# A nanobody against the RNase III domain of Ribonuclease 3

A lone loop phenylalanine stands out in an otherwise helical binding site on the RNase III domain of Ribonuclease 3 from Neisseria meningitidis serogroup A. The helices present methionines, leucines and valines alongside several charged side chains.

Target sequence: HAAIQKKLGYAFRDISLLRQALTHRSHHAKHNERFEFVGDSILNYTVARMLFDAFPKLTEGELSRLRASLVNEGVLAEMAAEMNVGDGLYLGAGELKSGGFRRPSILADAMEAMFAAVSFDAD

Starting nanobody (VHH): EVQLVESGGGLVQPGGSLTLSCAASGFTIVVRFMAWYRQAPGKKRELVAGILLSTFRVYMDSVKGRFTISRDNAKNSVYLQMNSLRAEDTAVYYCATKDLFDPDLEFVWGQGTLVTVSS

The predicted pose of the binder on its target:
Amino acid sequence: HAAIQKKLGYAFRDISLLRQALTHRSHHAKHNERFEFVGDSILNYTVARMLFDAFPKLTEGELSRLRASLVNEGVLAEMAAEMNVGDGLYLGAGELKSGGFRRPSILADAMEAMFAAVSFDAD
Amino acid sequence: EVQLVESGGGLVQPGGSLTLSCAASGFTIVVRFMAWYRQAPGKKRELVAGILLSTFRVYMDSVKGRFTISRDNAKNSVYLQMNSLRAEDTAVYYCATKDLFDPDLEFVWGQGTLVTVSS
């Protein structure tokens, strides 16, 4: 997981948080779904705040449309790909065999979980 | 320390072109929102263009079709290609970034590079 930390620009104090963020439910009971729940909120706030600061003259409706174009499965999966998150995923045998490491939903969920993991570790 | 250094500003005639460069250090641009802002005299700083990943680019309406934001991950740099320049494009141009993983969400700004469009 050194490569993922380098691309994040963040070195985990507790690397088990990153491991959990990268763990799909098919692999282990201590998986990333609760992290994903929190990470979704962090990401939506983060992007909303970025857009609010960047576009002071846009209406709420326009800001919401821009946020939706950034906070979606496709963008998160691309972000995960740029960080090589798929190579670091912990998947159960069946999920791995079906190519889960390339599946956009799994990549996006892991990416959201990583937002939570960084937040928990930095706290 | 996160730093952004702009270059490429200068004096250019209307209709001319310039390429602005922004070299980033202390972080990788790969998953960061990178942007160009500008500030004309007596005006507030405004977003010109932004880029995230290979798929998301945003431009203010007045520069669409004339300006192109791009990135080079290997050089850890962002560029703004400015074509068909107009007098109203005269401003100090700033490179800016926001770390989506940083809960404080403060922009980091470069020092700026002056673009003057004049006959």
């Amino acid at each position: 997981h050194a490569a993922i930390q380098k691309k994040l620009g963040y070195a985990f104090r507790d690397i088990s948080l990153l491991r959990q963020a990268l763990t799909h439910r098919s692999h282990h009971a201590k998986h990333n779904e609760r992290f994903e729940f929190v990470g979704d909120s962090i990401l939506n706030y983060t992007v909303a705040r970025m857009l609010f600061d960047a576009f002071p003259k846009l209406t709420e409706g326009e800001l919401s449309r821009l946020r939706a174009s950034l906070v979606n499965e496709g963008v998160l999966a691309e972000m995960a790909a740029e960080m090589n998150v798929g190579d670091g995923l912990y998947l159960g045998a069946g999920e791995l065999k079906s190519g889960g490491f390339r599946r956009p939903s799994i990549l996006a969920d892991a990416m959201e979980a990583m937002f939570a993991a960084v937040s928990f570790d930095a706290d | 320390e996160v730093q952004l250094v702009e270059s490429g500003g200068g004096l250019v005639q209307p209709g001319g072109s310039l390429t602005l460069s922004c070299a980033a250090s202390g972080f990788t641009i790969v998953v960061r929102f990178m942007a160009w802002y500008r500030q004309a005299p007596g005006k507030k700083r405004e977003l010109v263009a932004g880029i995230l990943l290979s798929t998301f680019r945003v431009y203010m309406d007045s520069v669409k079709g004339r300006f192109t934001i791009s990135r080079d991950n290997a050089k850890n740099s962002v560029y703004l290609q400015m074509n068909s320049l107009r007098a109203e494009d005269t401003a100090v141009y700033y490179c800016a970034t926001k770390d989506l993983f940083d809960p404080d969400l403060e922009f980091v700004w470069g020092q700026g590079t002056l673009v003057t469009v004049s006959s």

Numbering is sequential along each chain and follows no antibody scheme. Every structure and every effect on binding here is computed, and none is measured.

At the start, V31 and F33 of the binder's CDR1 rest against target methionines. In CDR2, L53 covers target V75, E78 and M79, while S54 hydrogen-bonds to that glutamate. CDR3 brings L100 and F101 onto the hydrophobic patch around target F115. Each variant is made from the running best, initially this design.

Variant 1. Relative to the running best, F56->G is predicted to bind about the same. The binder's ring lies against target L70, which glycine only grazes, so that contact appears dispensable. The starting design stays.

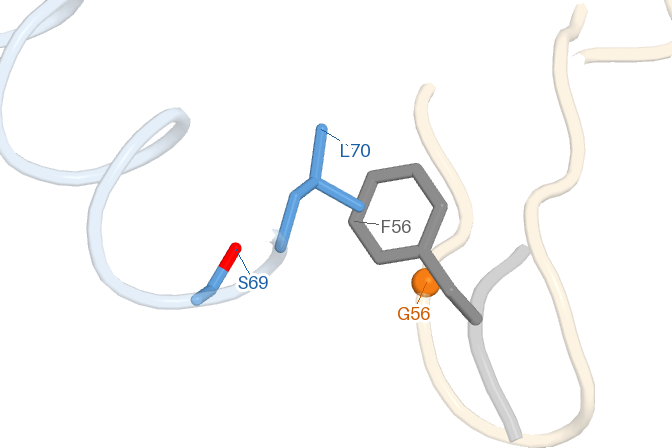
F56->G near target S69 and L70, with the old side chain gray, the new one orange and target residues blue. Here and below, any dashes link polar atoms that lie close in one sampled model; a bond that most other predictions lack is treated as absent in the text.

Variant 2. T55->S likely makes the modelled binder neither tighter nor looser. Threonine only brushes target V75 and E78, whereas serine hydrogen-bonds to E78. Elsewhere, binder L100 loses target F115, which may offset the new bond. The mutation is not kept.

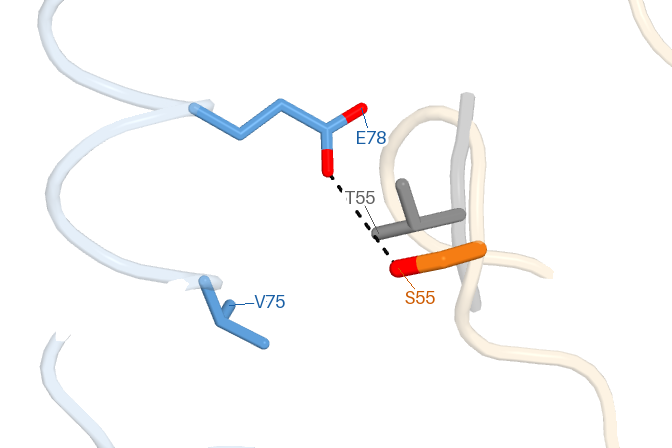
T55->S beside target V75 and E78.

Variant 3. For F33->Y with L100->Q, the prediction is far worse binding. Before, F33 meets target M50 and L100 meets target T46 and F115; afterwards, the binder cannot be placed reliably. Both mutations bring polar groups to largely nonpolar surfaces, a plausible cost, though I cannot assign it to either one.

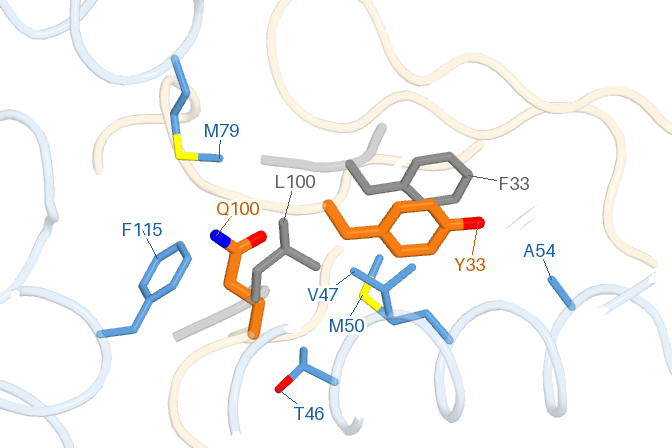
F33->Y and L100->Q with target T46, V47, M50, A54, M79 and F115.

Variant 4. Set against the running best, L53->G with V58->I is indistinguishable in predicted binding. Glycine gives up the leucine's packing against target V75, E78 and M79, while isoleucine keeps target F55 and adds L66. A loss and a gain may cancel, or both may be small. Neither mutation is kept.

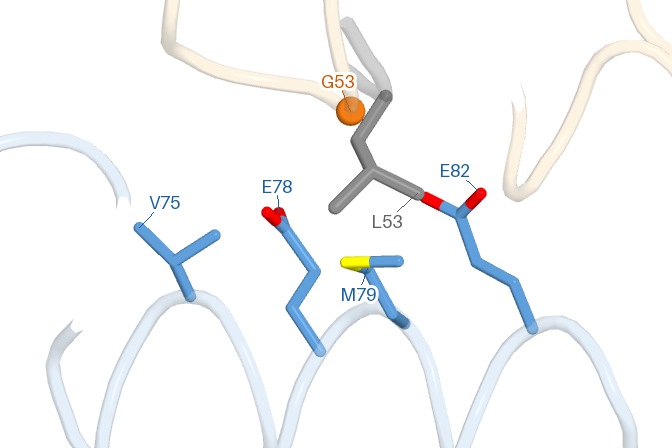
L53->G facing target V75, E78, M79 and E82.

Variant 5. V31->D behaves as a severely compromised binder in the prediction. The valine nestles against target M79 and M83, and with aspartate no dependable binding geometry emerges. The likely reason is the cost of stripping water from a carboxylate beside methionines that cannot balance its charge.

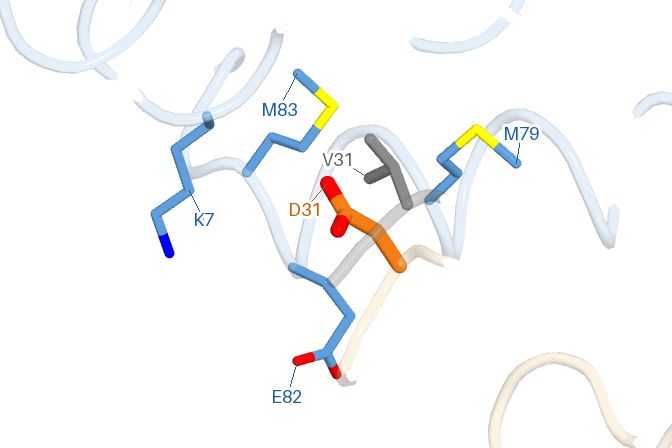
V31->D among target K7, M79, E82 and M83.

Variant 6. Relative to the running best, L53->G with T55->S is expected to bind slightly better. S55 now hydrogen-bonds to target E78 through both backbone and side chain. The leucine's contacts go, but binder L52 takes up target M79, F56 reaches target S69, and V58 reaches target L66. Since serine alone changed little, glycine may be letting the loop settle differently. This becomes the running best.

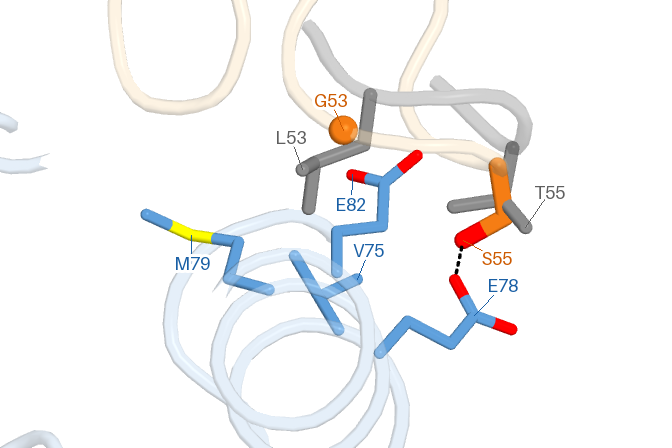
L53->G and T55->S with target V75, E78, M79 and E82.

Variant 7. V31->M with G53->L is predicted to make a looser binder. Methionine touches the same target M79 and M83 as valine did. The restored leucine lies on target E78 and M79, while binder L52 loses M79 and T28 loses target K7. Added bulk may displace the neighbours, but the two mutations are not separated here.

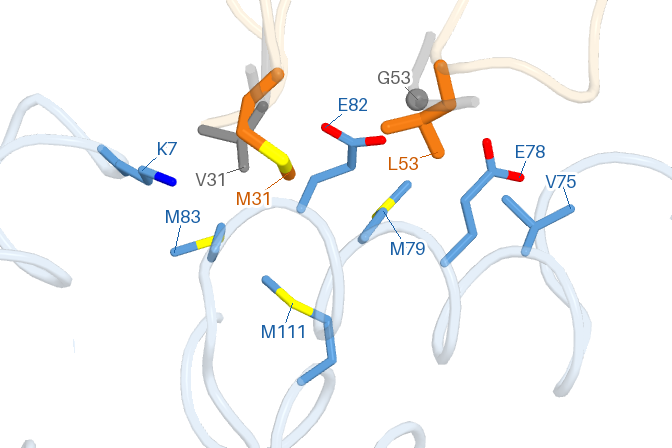
V31->M and G53->L with target residues including E78, M79 and M83.

Variant 8. For S54->R, the computed verdict is better binding. Serine's hydrogen bond to target E78 gives way to an arginine that lies along target E82 and forms a salt bridge with it. Binder framework residue N73 also gains a hydrogen bond to E82. A long cationic side chain suits this acidic edge, although charge may be only part of the gain. R54 is carried forward.

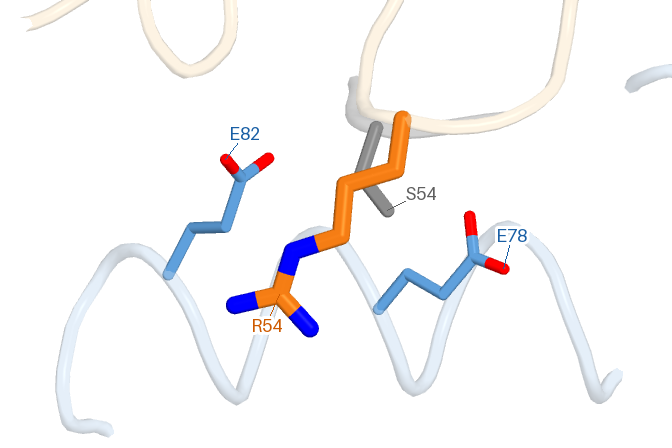
S54->R beside target E78 and E82.

Variant 9. Compared with the running best, V31->A with R57->T shows inferior predicted binding. Alanine keeps target M83 but loses M79, and binder R71 loses a salt bridge to target E82. Position 57 has no persistent target contact with either side chain. The lost contacts could explain the drop, but neither mutation can be blamed alone.

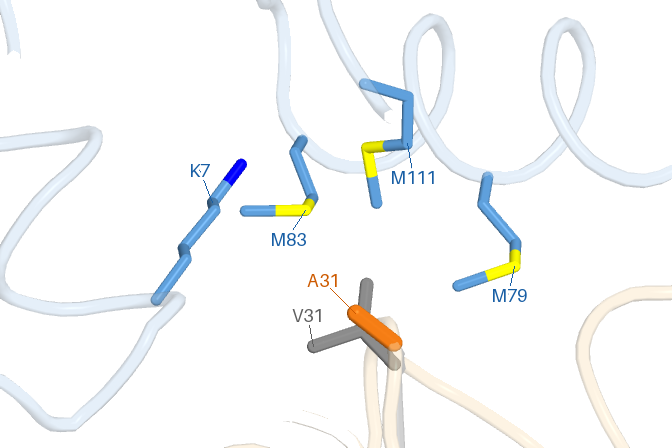
V31->A with target K7, M79, M83 and M111.

Variant 10. F56->G with P103->L behaves as an improved binder in the prediction. Both positions shed packing, the ring against target L66, S69 and L70, and the proline against target T46. In return, binder L52 reaches target V75, V58 reaches target L70, and the R54 backbone bonds to target E78. Perhaps the loops seat better. F56->G was neutral in the starting design, so the gain may need L103 or the remodelled CDR2. Both mutations are kept.

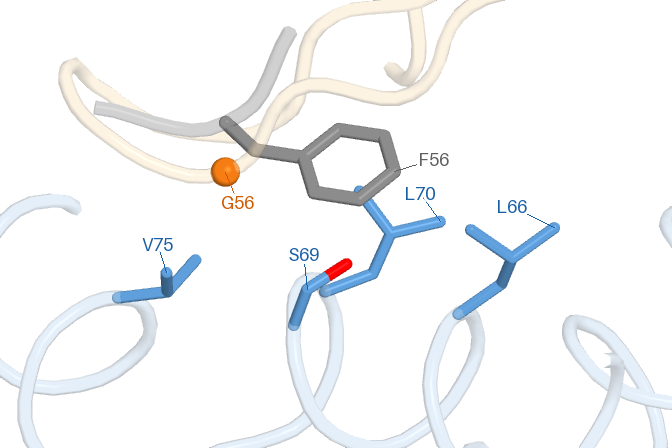
F56->G over target L66, S69, L70 and V75.

Variant 11. Relative to the running best, V30->L with F33->M is predicted to bind much the same. Leucine keeps target E82 and adds K7; methionine keeps target M50 and adds L70. Position 33 therefore seems to tolerate a nonaromatic hydrophobe, but the extra reach brings no net benefit, and neither mutation is kept.

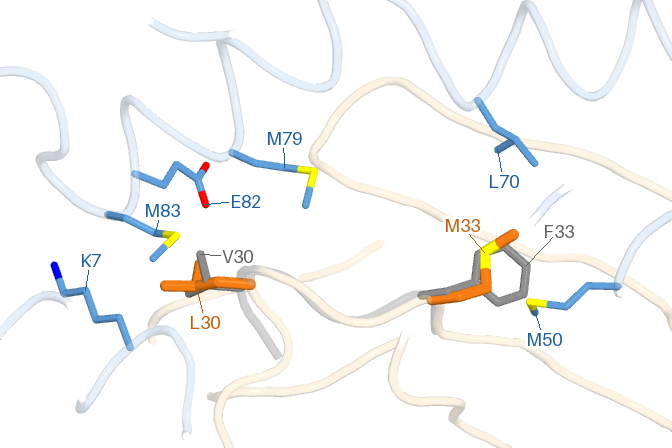
V30->L and F33->M with target residues including K7, M50, L70 and E82.

Variant 12. L52->V likely leaves modelled binding neither tighter nor looser. The shorter side chain holds target L70 and V75 but lets go of M79. Valine apparently covers enough of this nonpolar patch. The running best retains leucine.

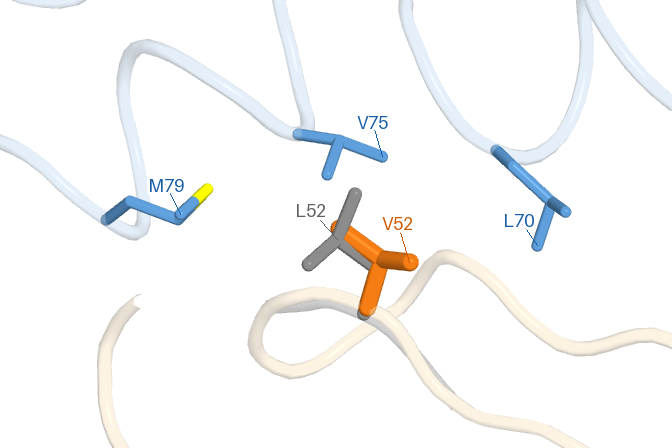
L52->V against target L70, V75 and M79.

Variant 13. For G53->A with R57->T, the prediction is no real difference. Both positions previously only skim the target. Now the alanine methyl meets target V75 and M79, and the threonine backbone bonds to target S69. There seems to be room for a methyl at 53, but the pair is not adopted.

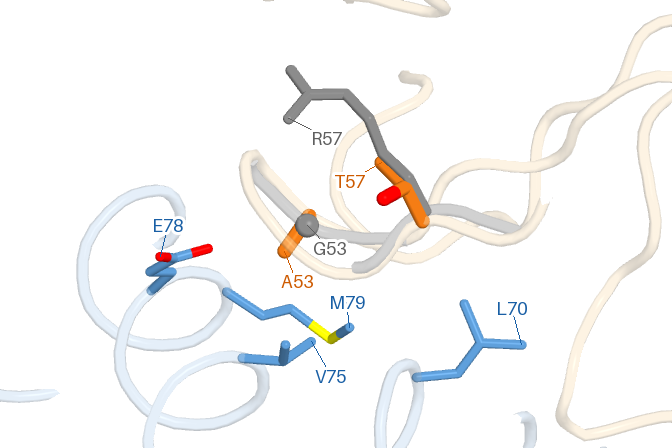
G53->A and R57->T near target L70, V75, E78 and M79.

Variant 14. Set against the running best, L100->S with L105->W is indistinguishable in computed binding. Serine loses the leucine's contacts with target L43, V47 and F115 and makes a backbone hydrogen bond to T46. Tryptophan keeps target Y45, T46 and R49, adds M50 and hydrogen-bonds to Y45. The large ring may compensate for the lost leucine. Neither mutation is kept.

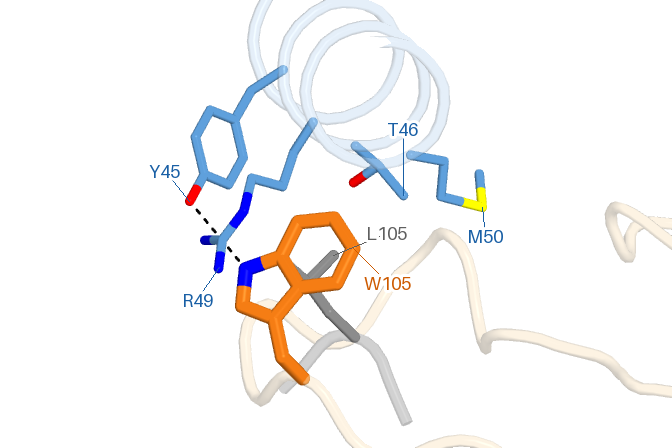
L105->W with target Y45, T46, R49 and M50.

Variant 15. R54->S with V58->A is modelled as a compromised binder. Position 54 keeps its backbone bond to target E78, while alanine retains target L70 but loses L66. Reversing the earlier favourable arginine mutation and thinning the hydrophobic contact could both contribute.

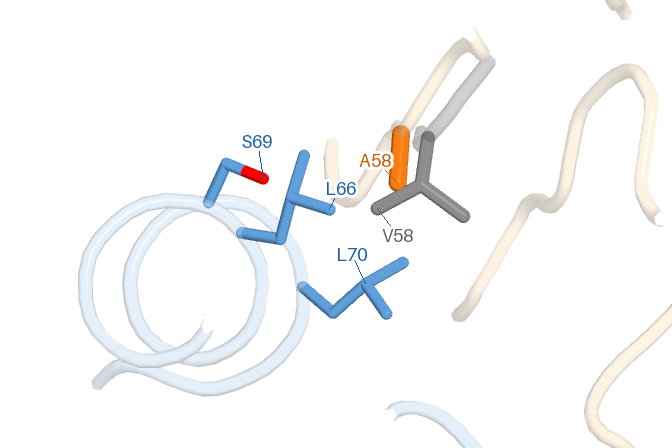
V58->A near target L66, S69 and L70.

Variant 16. Relative to the running best, S55->R with K98->L is expected to bind about equally. Arginine trades the serine's hydrogen bonds to target E78 for a salt bridge, and leucine settles onto target T46 and M50, which lysine hardly reaches. Binder R54 loses its backbone bond to target E78. The exchanges appear to balance, and the running best stands.

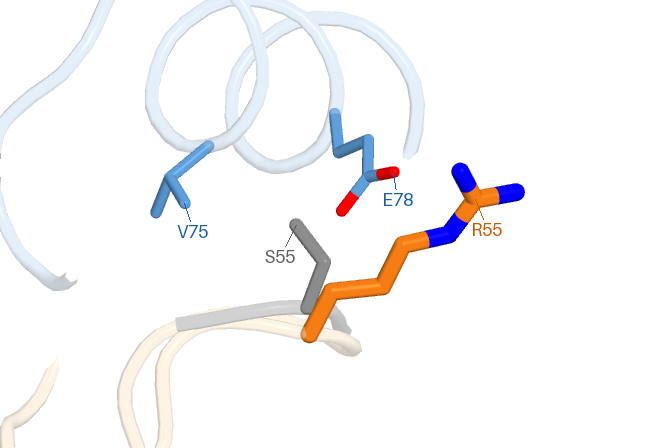
S55->R beside target V75 and E78.

Variant 17. G53->F is predicted to make a far looser binder. The ring gains contacts with target E78, M79 and E82, where glycine had almost none. However, binder V31 loses target M79, and L52 loses target L70 and V75. I read the ring as a wedge that lifts its neighbours away, which fits the tolerance for alanine and the poorer result when leucine returned alongside M31.

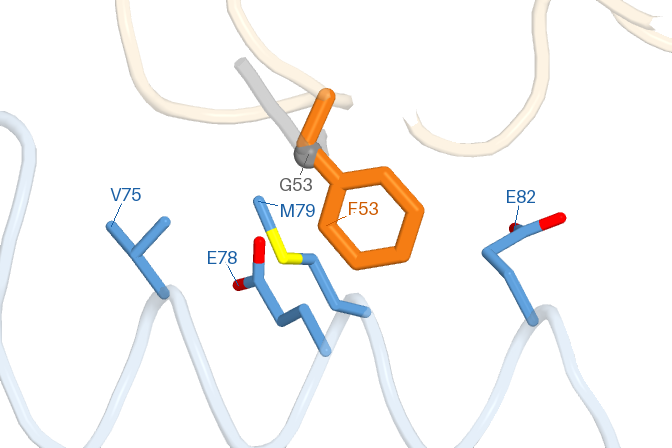
G53->F facing target V75, E78, M79 and E82.

Variant 18. For V31->A with E106->N, the computed verdict is slightly better binding. Position 31 exchanges target M79, M83 and M111 for L8, while binder V30 gains target K7 and M83. Position 106 has no lasting target contact before or after. V31->A was also part of a losing pair in an earlier background, and the contacts do not explain the reversal. Both mutations are carried forward.

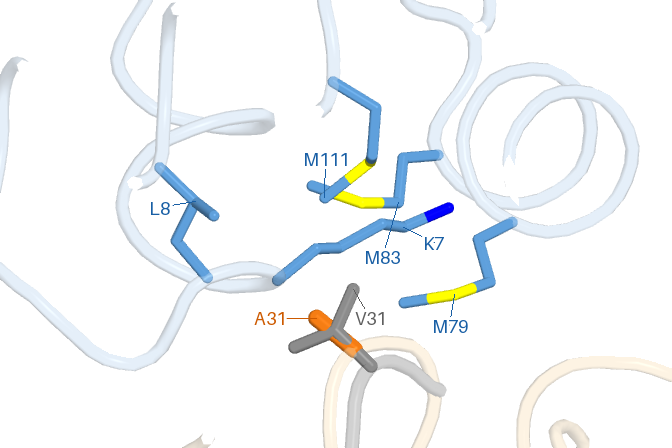
V31->A with target K7, L8, M79, M83 and M111.

Variant 19. Compared with the running best, R54->E with F107->Y shows equivalent predicted binding. Glutamate keeps the backbone bond to target E78 but loses the E82 salt bridge and puts negative charge near both. Tyrosine largely withdraws from target M50. New contacts from binder A31 to target M79 and E82 may compensate; either way, the salt bridge looks dispensable here. The pair is not kept.

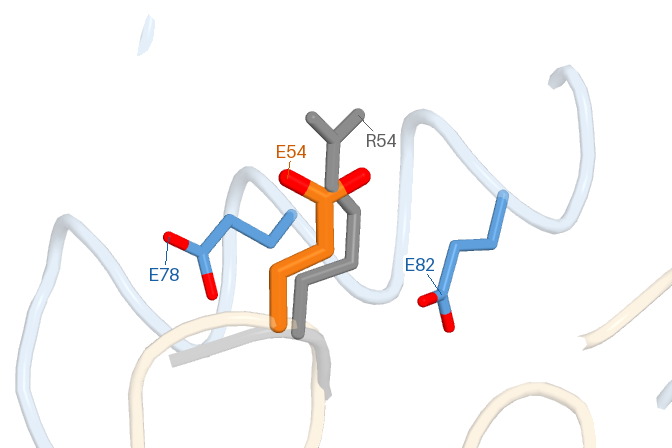
R54->E beside target E78 and E82.

The overall best is variant 18, which carries V31->A, L53->G, S54->R, T55->S, F56->G, P103->L and E106->N. It is predicted to bind far better than the start, with a confidently modelled interface.

Final sequence: EVQLVESGGGLVQPGGSLTLSCAASGFTIVARFMAWYRQAPGKKRELVAGILGRSGRVYMDSVKGRFTISRDNAKNSVYLQMNSLRAEDTAVYYCATKDLFDLDLNFVWGQGTLVTVSS

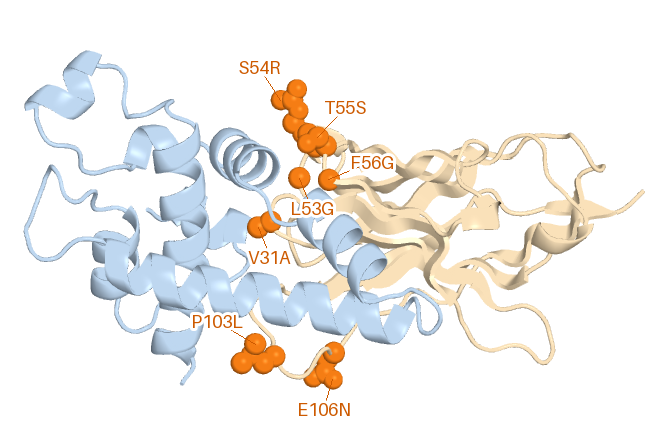
The final complex, with the target pale blue, the binder pale orange and side chains that differ from the start as orange spheres.

The predictions favor a binder that covers the nonpolar helical surface and hydrogen-bonds to its acidic edge. In CDR2, that means aliphatic side chains at 52 and 58 to cover target L66, L70, V75 and M79, with glycines at 53 and 56 apparently leaving them room. Binder S55 and the backbone of 54 hold target E78. Arginine at 54 reaches target E82 and is preferred to serine, although its positive charge does not seem essential.

Elsewhere, the favored side chains are mostly hydrophobic. Binder V30 and a small residue at 31 lie by target K7, L8 and M83, F33 and F107 meet target M50, and framework L47 meets target F55. In CDR3, L100 and F101 cover the patch around target F115, while L103 and L105 follow target Y45, T46 and R49.

The predictions argue most strongly against aspartate at binder position 31, a bulky ring at 53, and tyrosine at 33 combined with glutamine at 100. Extra contacts alone often leave predicted binding unchanged, so a side chain is best judged together with what it lets its neighbours reach.